User: How can a nanobody grip a surface that mixes acidic side chains, which are costly to pull out of water, with exposed hydrophobic ones? The target is an acyl carrier protein from Pseudomonadota.

Target sequence: MSDTPIRDTVLRALGEAVPDADVGHLDPDRRLRDQLDYFDSIDFLNFVEGLHKAFNLDIPERDYPQLATLAGCIDYLQTRLAAR

Starting nanobody: QVQLVESGGGSVQAGGSLRLSCAASGSTSSIYIMGWFRQAPGKEREGVAALNVSTGRTYYANSVKGRFTVSLDNAKNTVYLQMNSLKPEDTALYYCAAQVNPDRVGSFESLFDYWGQGTQVTVSA

Co-folded model of the target and the binder:
């Protein structure tokens, strides 16, 4: 696990979007929706909103496919935060 | 197949309230998510609010949080958008949309399979 502060913040946002999700055992390379018992389009939108607020970062819809896995979220955020 | 009919649009002064309705008919038991979108002149259509019909979980765009509330009346297959504290920038054509294919991934707008024709909301200063 690289960049623990970003990872911890992503997991917190995910748990807030889906309060009953088990975020402690996610495989970083599998799709989030394949590992969570219930993770619908509304949950994803609320997750992205949580990332927007936590990082003060606008995440355009064209970038959403990069957020499909935990590793993808971390890599995306590392890149976006470095570029600002 | 699903048909959506919006109503409740109109003109109101800034600070006022409106309640939009979207009546769903047809294969309504196949609906997973109901959403509201809006399109102002010269702008792209944007998502406003959405509700998962079975879990009740909701989504709101930042520009409307605290002012707009989406809700569902299951008995009438009708979703509502209560719009309070309206501002001139809320002026737009408001669309109701329904998702029947729950596996869609992509932009917010691309998640929805069926669309209404829209109802106009005009907020004057």
């Amino acid at each position: 696990m690289s960049d623990t502060p970003i990872r911890d913040t992503v997991l917190r946002a995910l748990g807030e979007a889906v309060p009953d999700a088990d975020v402690g055992h996610l495989d970083p390379d599998r799709r989030l929706r394949d590992q969570l018992d219930y993770f619908d389009s509304i949950d994803f939108l609320n997750f992205v909103e949580g990332l927007h607020k936590a990082f003060n970062l606008d995440i355009p819809e064209r970038d959403y496919p990069q957020l499909a896995t935990l590793a993808g979220c971390i890599d995306y955020l590392q890149t976006r935060l470095a570029a600002r | 197949q699903v048909q959506l009919v919006e109503s409740g649009g109109g003109s109101v002064q800034a600070g006022g309230s409106l309640r939009l309705s979207c009546a769903a008919s047809g294969s309504t038991s196949s609906i997973y998510i109901m959403g509201w979108f809006r399109q102002a002149p010269g702008k792209e259509r944007e998502g406003v609010a959405a509700l998962n019909v079975s879990t009740g979980r909701t989504y709101y765009a930042n520009s409307v949080k605290g002012r707009f509330t989406v809700s569902l009346d299951n008995a009438k297959n009708t979703v509502y958008l209560q719009m309070n504290s309206l501002k001139p920038e809320d002026t737009a054509l408001y669309y109701c949309a329904a998702q029947v294919n729950p596996d869609r991934v992509g932009s917010f707008e691309s998640l929805f399979d069926y669309w209404g024709q829209g109802t106009q909301v005009t907020v004057s200063a």

Advisor: It has to cover the hydrophobic groups while giving nearby charges polar partners. All structures and outcomes here are computed predictions, with nothing measured experimentally. Numbering runs sequentially along each chain, without an antibody scheme.

At the start, binder Arg57 pairs with target Asp43, and binder Tyr59 lies against target Ile42, Leu45 and Asn46. Each design is made from, and compared with, the incumbent, the best so far.

User: What does the replacement S110G do?

Advisor: Binder Ser110, in CDR3, has no steady target contact. The predicted effect is neutral, so the starting design stays. Glycine makes no lasting contact either, suggesting that the hydroxyl matters little in this pose.

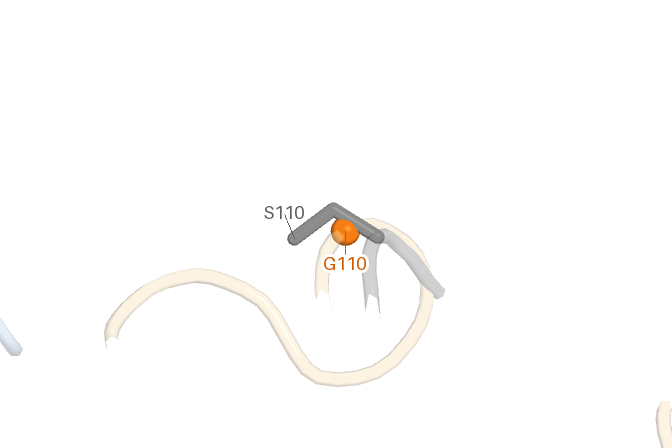
S110G, with the old side chain gray and the new orange; target residues, blue in close-ups, are too distant to draw. In every panel, a dashed line is a polar contact in that particular model; the text goes by what most predictions agree on, which may be fewer bonds.

User: What about Y32H/G56L?

Advisor: Neither binder Tyr32 in CDR1 nor Gly56 in CDR2 steadily touches the target. The predicted effect is positive, and this becomes the incumbent. The new residues also lack steady contacts, so the interface does not explain the gain, and neither can be credited alone.

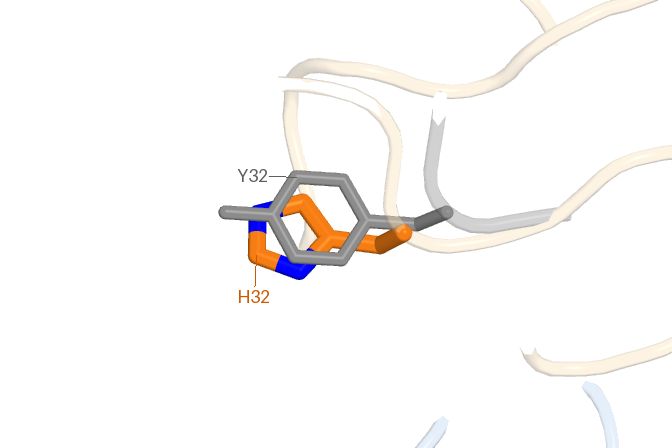
Y32H, with no target residue close enough to draw.

User: And R104L?

Advisor: Binder Arg104 in CDR3 grazes target Arg33 and Ser41. The prediction is essentially unchanged, and arginine stays. Leucine rests against target Arg33 and Phe39, but binder Asn62 loses its hydrogen bond to target Glu49, perhaps cancelling any benefit.

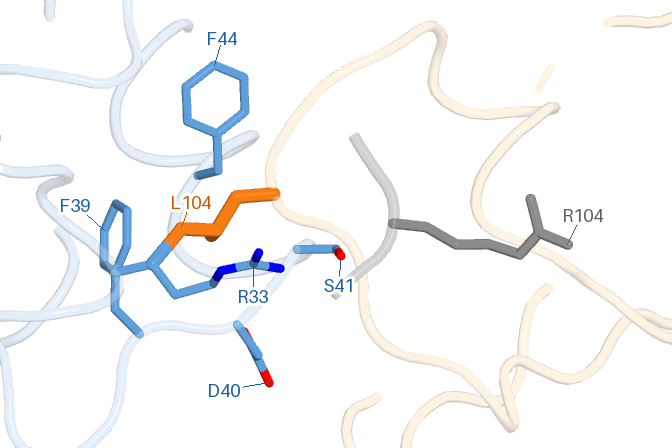
R104L, overlaid near target Arg33, Phe39 and Ser41.

User: How does I33M fare?

Advisor: Binder Ile33 in CDR1 sits against target Ile42. The replacement has a negative predicted effect. Methionine reaches target Ser41 as well as Ile42, but its flexible chain may cost more to hold still than compact, branched isoleucine.

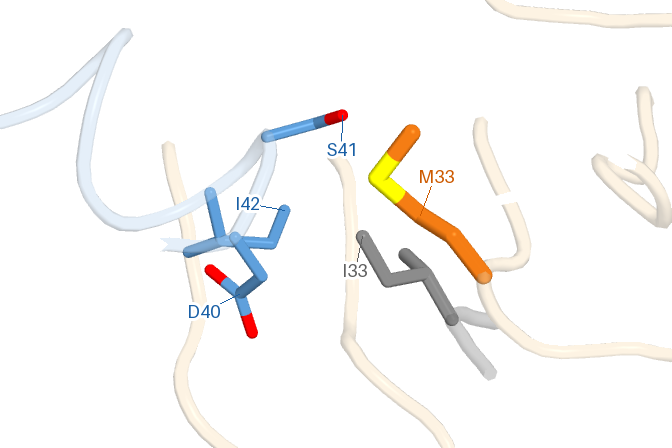
I33M beside target Asp40, Ser41 and Ile42.

User: What happens with Q99K?

Advisor: Binder Gln99 in CDR3 hydrogen-bonds to target Ser41. Here the predicted effect is positive, and lysine is carried forward. It only brushes Ser41, but the pose shifts: binder His32 hydrogen-bonds to target Tyr38, and binder Ile33 and Glu44 meet target Asp40 and Pro60, respectively. Binder Ser107 leaves target Glu61, and binder Phe108 leaves target Leu45. The gain may come from this rearrangement, or from added positive charge near an acidic protein.

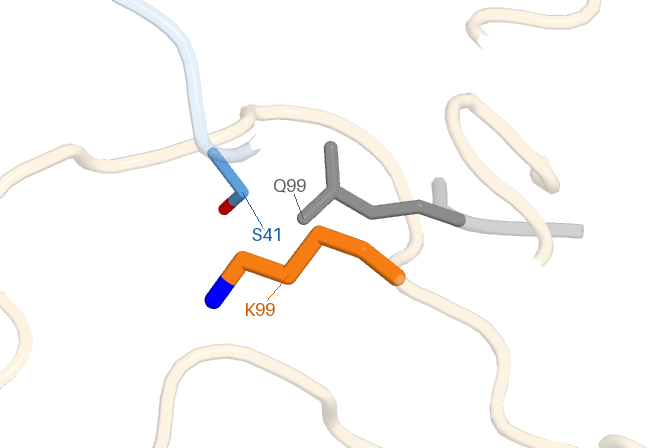
Q99K beside target Ser41.

User: And M34V/N101D/S110G?

Advisor: Binder Met34 in CDR1 and Asn101 and Ser110 in CDR3 all lack steady target contacts. Together the replacements have a positive predicted effect, giving a new incumbent. Of the three, only Gly110 engages the target, through a backbone hydrogen bond to Ser41. Binder Arg57 gains contact with target Ile42, binder Ser107 a backbone hydrogen bond to target Arg33, and binder Phe108 contact with target Phe44. Binder Leu111 gives up target Ser41, Phe44 and Leu45.

Glycine may let the loop settle differently, but it was neutral alone in the starting design, so the credit stays with the combination.

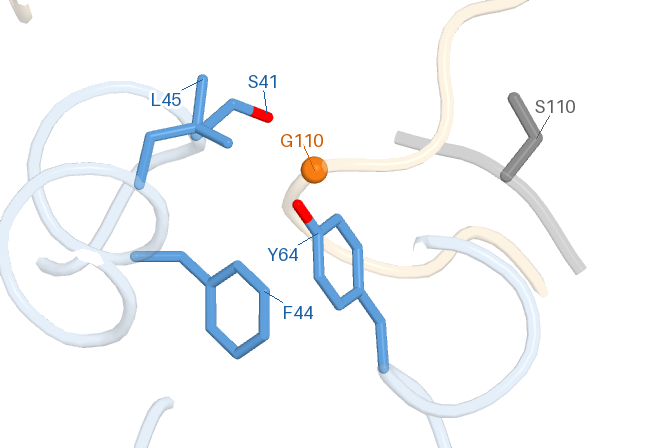
S110G, overlaid near target Ser41, Phe44, Leu45 and Tyr64.

User: What does H32Y/G110S do?

Advisor: Binder His32 lightly touches target Tyr38 and Asp40, while binder Gly110 has its backbone bond to target Ser41. The predicted effect is strongly negative. Tyrosine lies against target Tyr38 and hydrogen-bonds to it, but serine has no steady contact. Binder Phe37, Arg57 and Ser107 lose contacts with target Glu61, Ile42 and Arg33, respectively. Serine may disfavor the loop's shape, though the replacements cannot be separated.

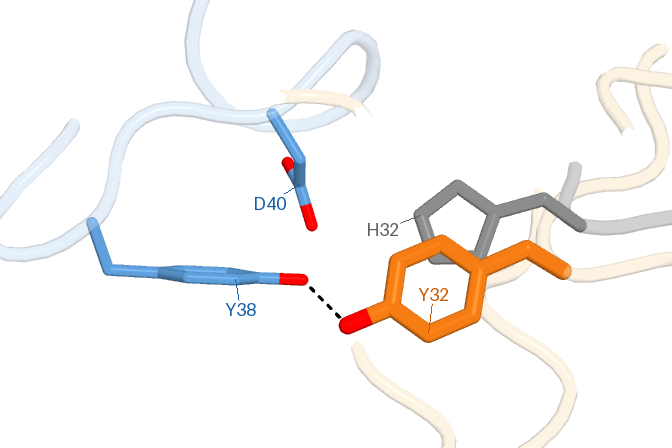
H32Y beside target Tyr38 and Asp40.

User: And H32Y/L56G/G110R?

Advisor: Binder His32 and Gly110 start with those same contacts, and Leu56 has no steady one. This design also has a large negative predicted effect. Tyrosine merely skims target Asp40, and binder Gly56 and Arg110 find no steady partner. Binder Ser107 loses its bond to target Arg33, and binder Phe108 leaves target Tyr64 and Pro65. A bulky residue at 110 plausibly disturbs CDR3, but the other replacements may contribute.

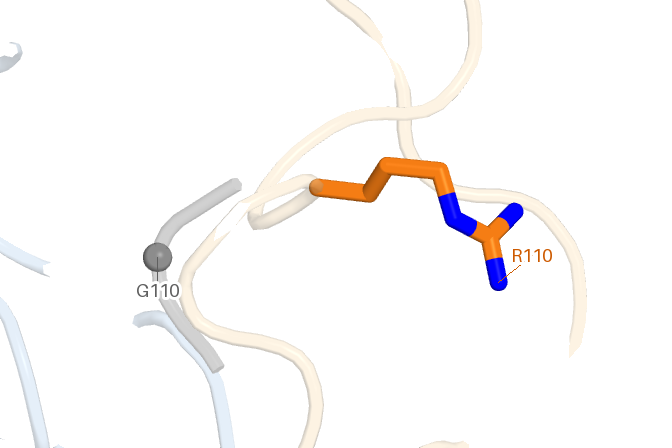
G110R in overlay, with no target residue near enough to draw.

User: What about V105I/E109T in CDR3?

Advisor: Binder Val105 has no steady contact. Binder Glu109 forms salt bridges with target Arg31 and Arg33 and nestles against Arg33, Phe39 and Phe44. The predicted effect is negative by a wide margin. Isoleucine reaches target Arg33, and threonine makes a backbone hydrogen bond to target Ser41. Losing the carboxylate that matches this basic patch is the likeliest cause, though it is not isolated.

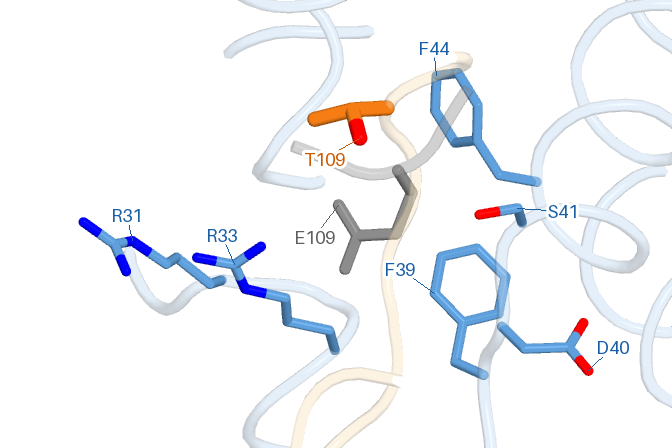
E109T among target Arg31, Arg33, Phe39, Ser41 and Phe44.

User: How does F108I fare?

Advisor: Binder Phe108 in CDR3 covers target Phe44, Tyr64, Pro65 and Ala68. Replacing it has a strongly negative predicted effect. Isoleucine keeps only Pro65, and binder Glu109 loses target Phe39. The framework gains contacts with target Glu61 and Arg62, but binder Lys99 nears the like-charged target Arg33. The smaller side chain probably cannot span this hydrophobic patch as a ring does.

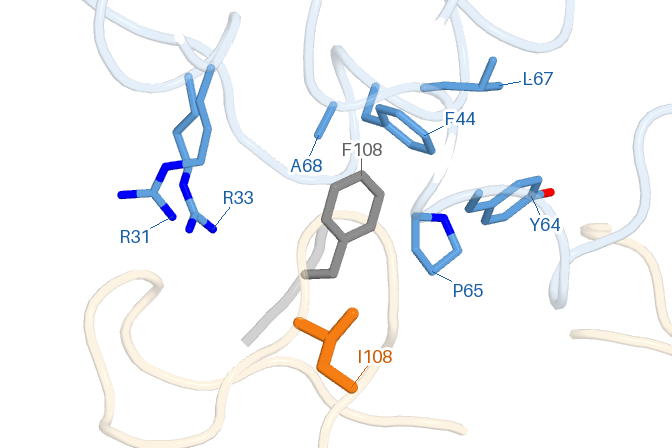
F108I with target Phe44, Tyr64, Pro65 and Ala68.

User: What does Y59P do?

Advisor: Binder Tyr59 in CDR2 lies along target Ile42, Leu45, Asn46 and Glu49, hydrogen-bonding to the last. The predicted effect is large and negative, and the binder cannot be placed reliably. Proline removes both the ring and a backbone hydrogen-bond donor, and may distort the strand.

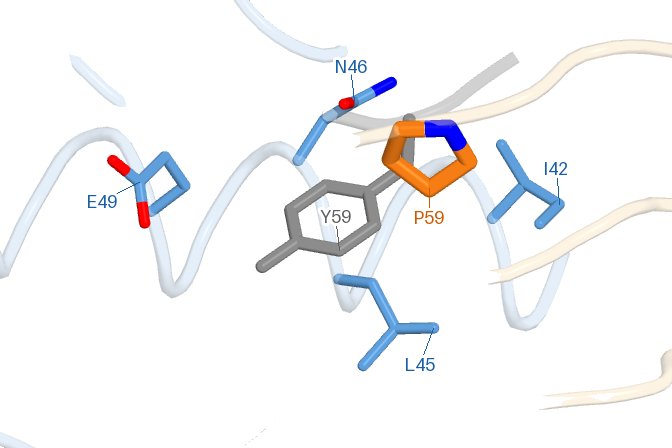
Y59P with target Ile42, Leu45, Asn46 and Glu49.

User: And Y59L?

Advisor: The same tyrosine, lying along that target helix, is replaced, and the predicted effect is again strongly negative. Leucine retains only target Leu45 and Asn46. Binder Ile33, Ser107 and Phe108 also lose contacts with target Asp40, Arg33 and Phe44, respectively. Hydrophobicity without tyrosine's reach and polar tip seems insufficient.

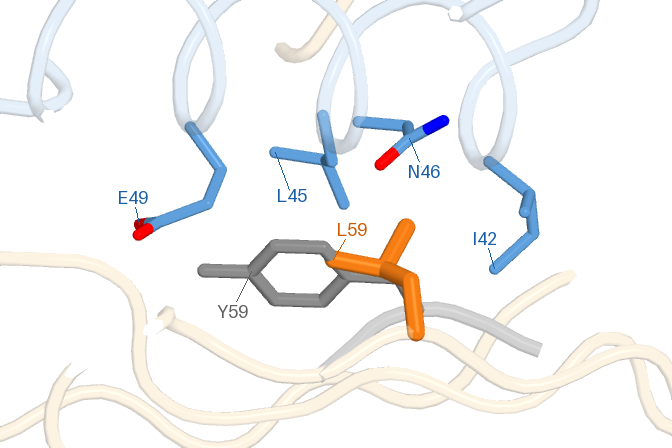
Y59L with target Ile42, Leu45, Asn46 and Glu49.

User: What about Y59H?

Advisor: This again replaces the tyrosine bonded to target Glu49. Its predicted effect is negative, though less so than with proline or leucine. Histidine keeps the same neighbors but hydrogen-bonds to target Asn46 instead. A flat ring apparently preserves much of the fit, while the longer tyrosine suits it better.

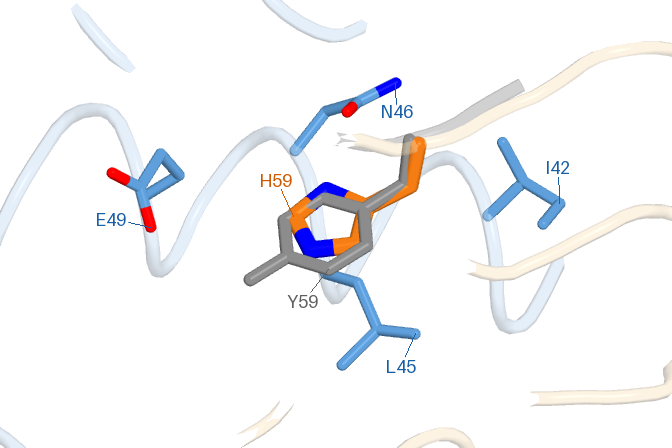
Y59H with target Ile42, Leu45, Asn46 and Glu49.

User: What happens with H32Y/K99Q/G110S?

Advisor: Binder His32 grazes target Tyr38 and Asp40, while target Ser41 is brushed by binder Lys99 and bonded by binder Gly110. The predicted effect is heavily negative. Tyrosine meets target Asp40, glutamine regains its bond to Ser41, and serine has no steady contact. The pose shifts: binder Ala50 and Phe108 reach target Ile42 and Leu45, respectively, but framework contacts with target Pro60, Glu61 and Arg62 are lost, and binder Lys65 approaches target Lys53. Those losses and that repulsion may outweigh the gains.

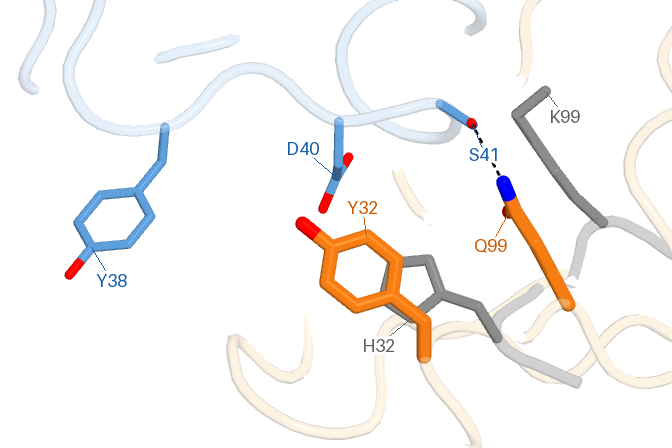
H32Y/K99Q near target Tyr38, Asp40 and Ser41.

User: And V53A/K99H/G110S?

Advisor: Binder Val53 in CDR2 has no steady contact, and binder Lys99 and Gly110 meet target Ser41 as before. A large negative effect is predicted. No dependable pose emerges, so contacts cannot explain it, although other unfavorable designs also lose Gly110.

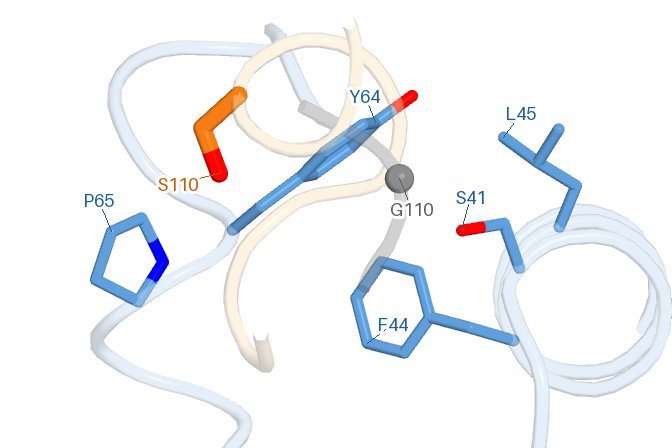
G110S, laid onto the incumbent's pose near target Ser41, Phe44 and Tyr64.

User: What does V105T do?

Advisor: Binder Val105 in CDR3 has no steady target partner. The predicted effect is positive, making this the incumbent. Threonine has no partner either, but binder Arg45 in the framework gains a backbone-to-backbone hydrogen bond with target Glu61. A polar residue of similar shape may suit the loop better, though the contacts show no direct link.

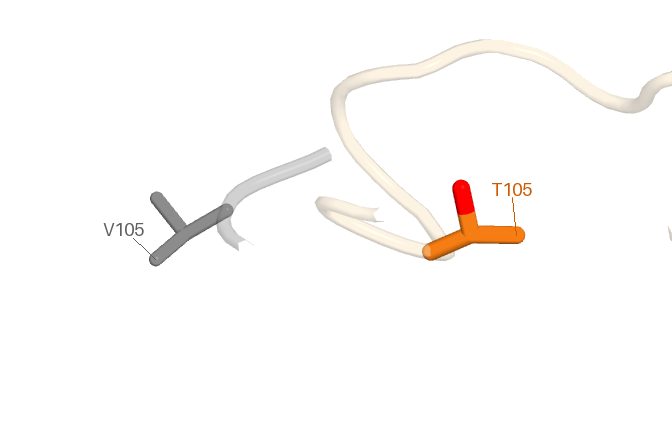
V105T in overlay, with no target residue close enough to draw.

User: How does T28I/T105I/G110S fare?

Advisor: Binder Thr28 in CDR1 and Thr105 lack steady contacts, and Gly110 now just skims target Phe44 and Tyr64. The predicted effect is strongly negative. Of the new residues, only Ile105 touches the target, at Asp40. Binder Leu111 returns to target Ser41, Phe44 and Leu45, while binder Glu109 loses target Phe39 and Ser41, and binder Arg45 loses its new bond. CDR3 seems to slip toward its earlier arrangement, possibly because of serine.

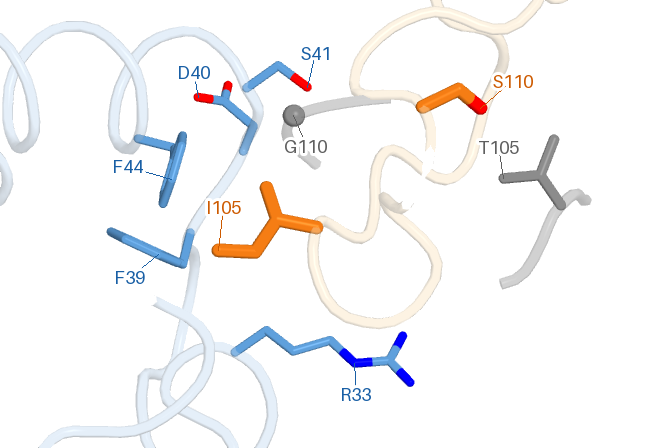
T105I/G110S, overlaid near target Phe39, Asp40, Ser41 and Phe44.

User: And H32L?

Advisor: Binder His32 in CDR1 hydrogen-bonds to target Tyr38 in this incumbent. The predicted effect is negative and large, with no trustworthy placement of the binder. Leucine's side chain cannot make that bond, which may be part of the reason.

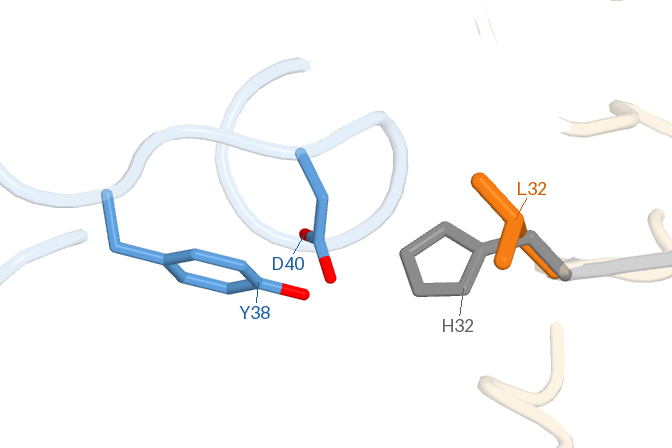
H32L, laid onto the incumbent's pose beside target Tyr38 and Asp40.

User: Which design is best overall?

Advisor: The one carrying Y32H/M34V/G56L/Q99K/N101D/V105T/S110G. Relative to the start, the predicted effect is strongly positive, and the interface is modelled with confidence.

Final sequence: QVQLVESGGGSVQAGGSLRLSCAASGSTSSIHIVGWFRQAPGKEREGVAALNVSTLRTYYANSVKGRFTVSLDNAKNTVYLQMNSLKPEDTALYYCAAKVDPDRTGSFEGLFDYWGQGTQVTVSA

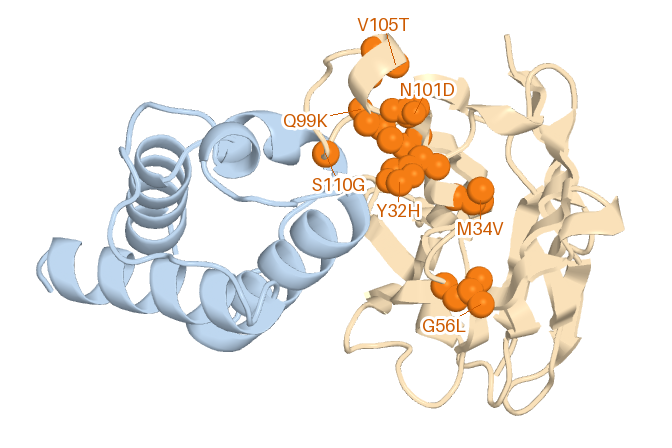
The final complex, with the target pale blue, the binder pale orange and side chains that differ from the start as orange spheres.

User: What does this target want from a binder?

Advisor: The predictions favor aromatic rings on its hydrophobic patches: binder Phe108 over target Phe44, Tyr64, Pro65 and Ala68, and binder Tyr59 along target Leu45 and Asn46. Branched binder Ile33 suits target Ile42.

Around these, the modelled interface matches charges locally. Binder Glu109 pairs with target Arg31, binder Arg57 with target Asp40 and Asp43, and framework Glu44 and Arg45 with target Arg62 and Glu61, respectively, though only Glu109 among them is ever replaced. Binder His32 offers a polar ring to target Tyr38.

The predictions also favor binder Lys99, Thr105 and, in the later designs, Gly110, probably for their influence on pose and loop shape, although the support for glycine comes only from combined replacements. They disfavor trading the rings at binder positions 32, 59 or 108 for aliphatic side chains, putting methionine at 33, and combinations that remove the acid at 109 or add a side chain at 110.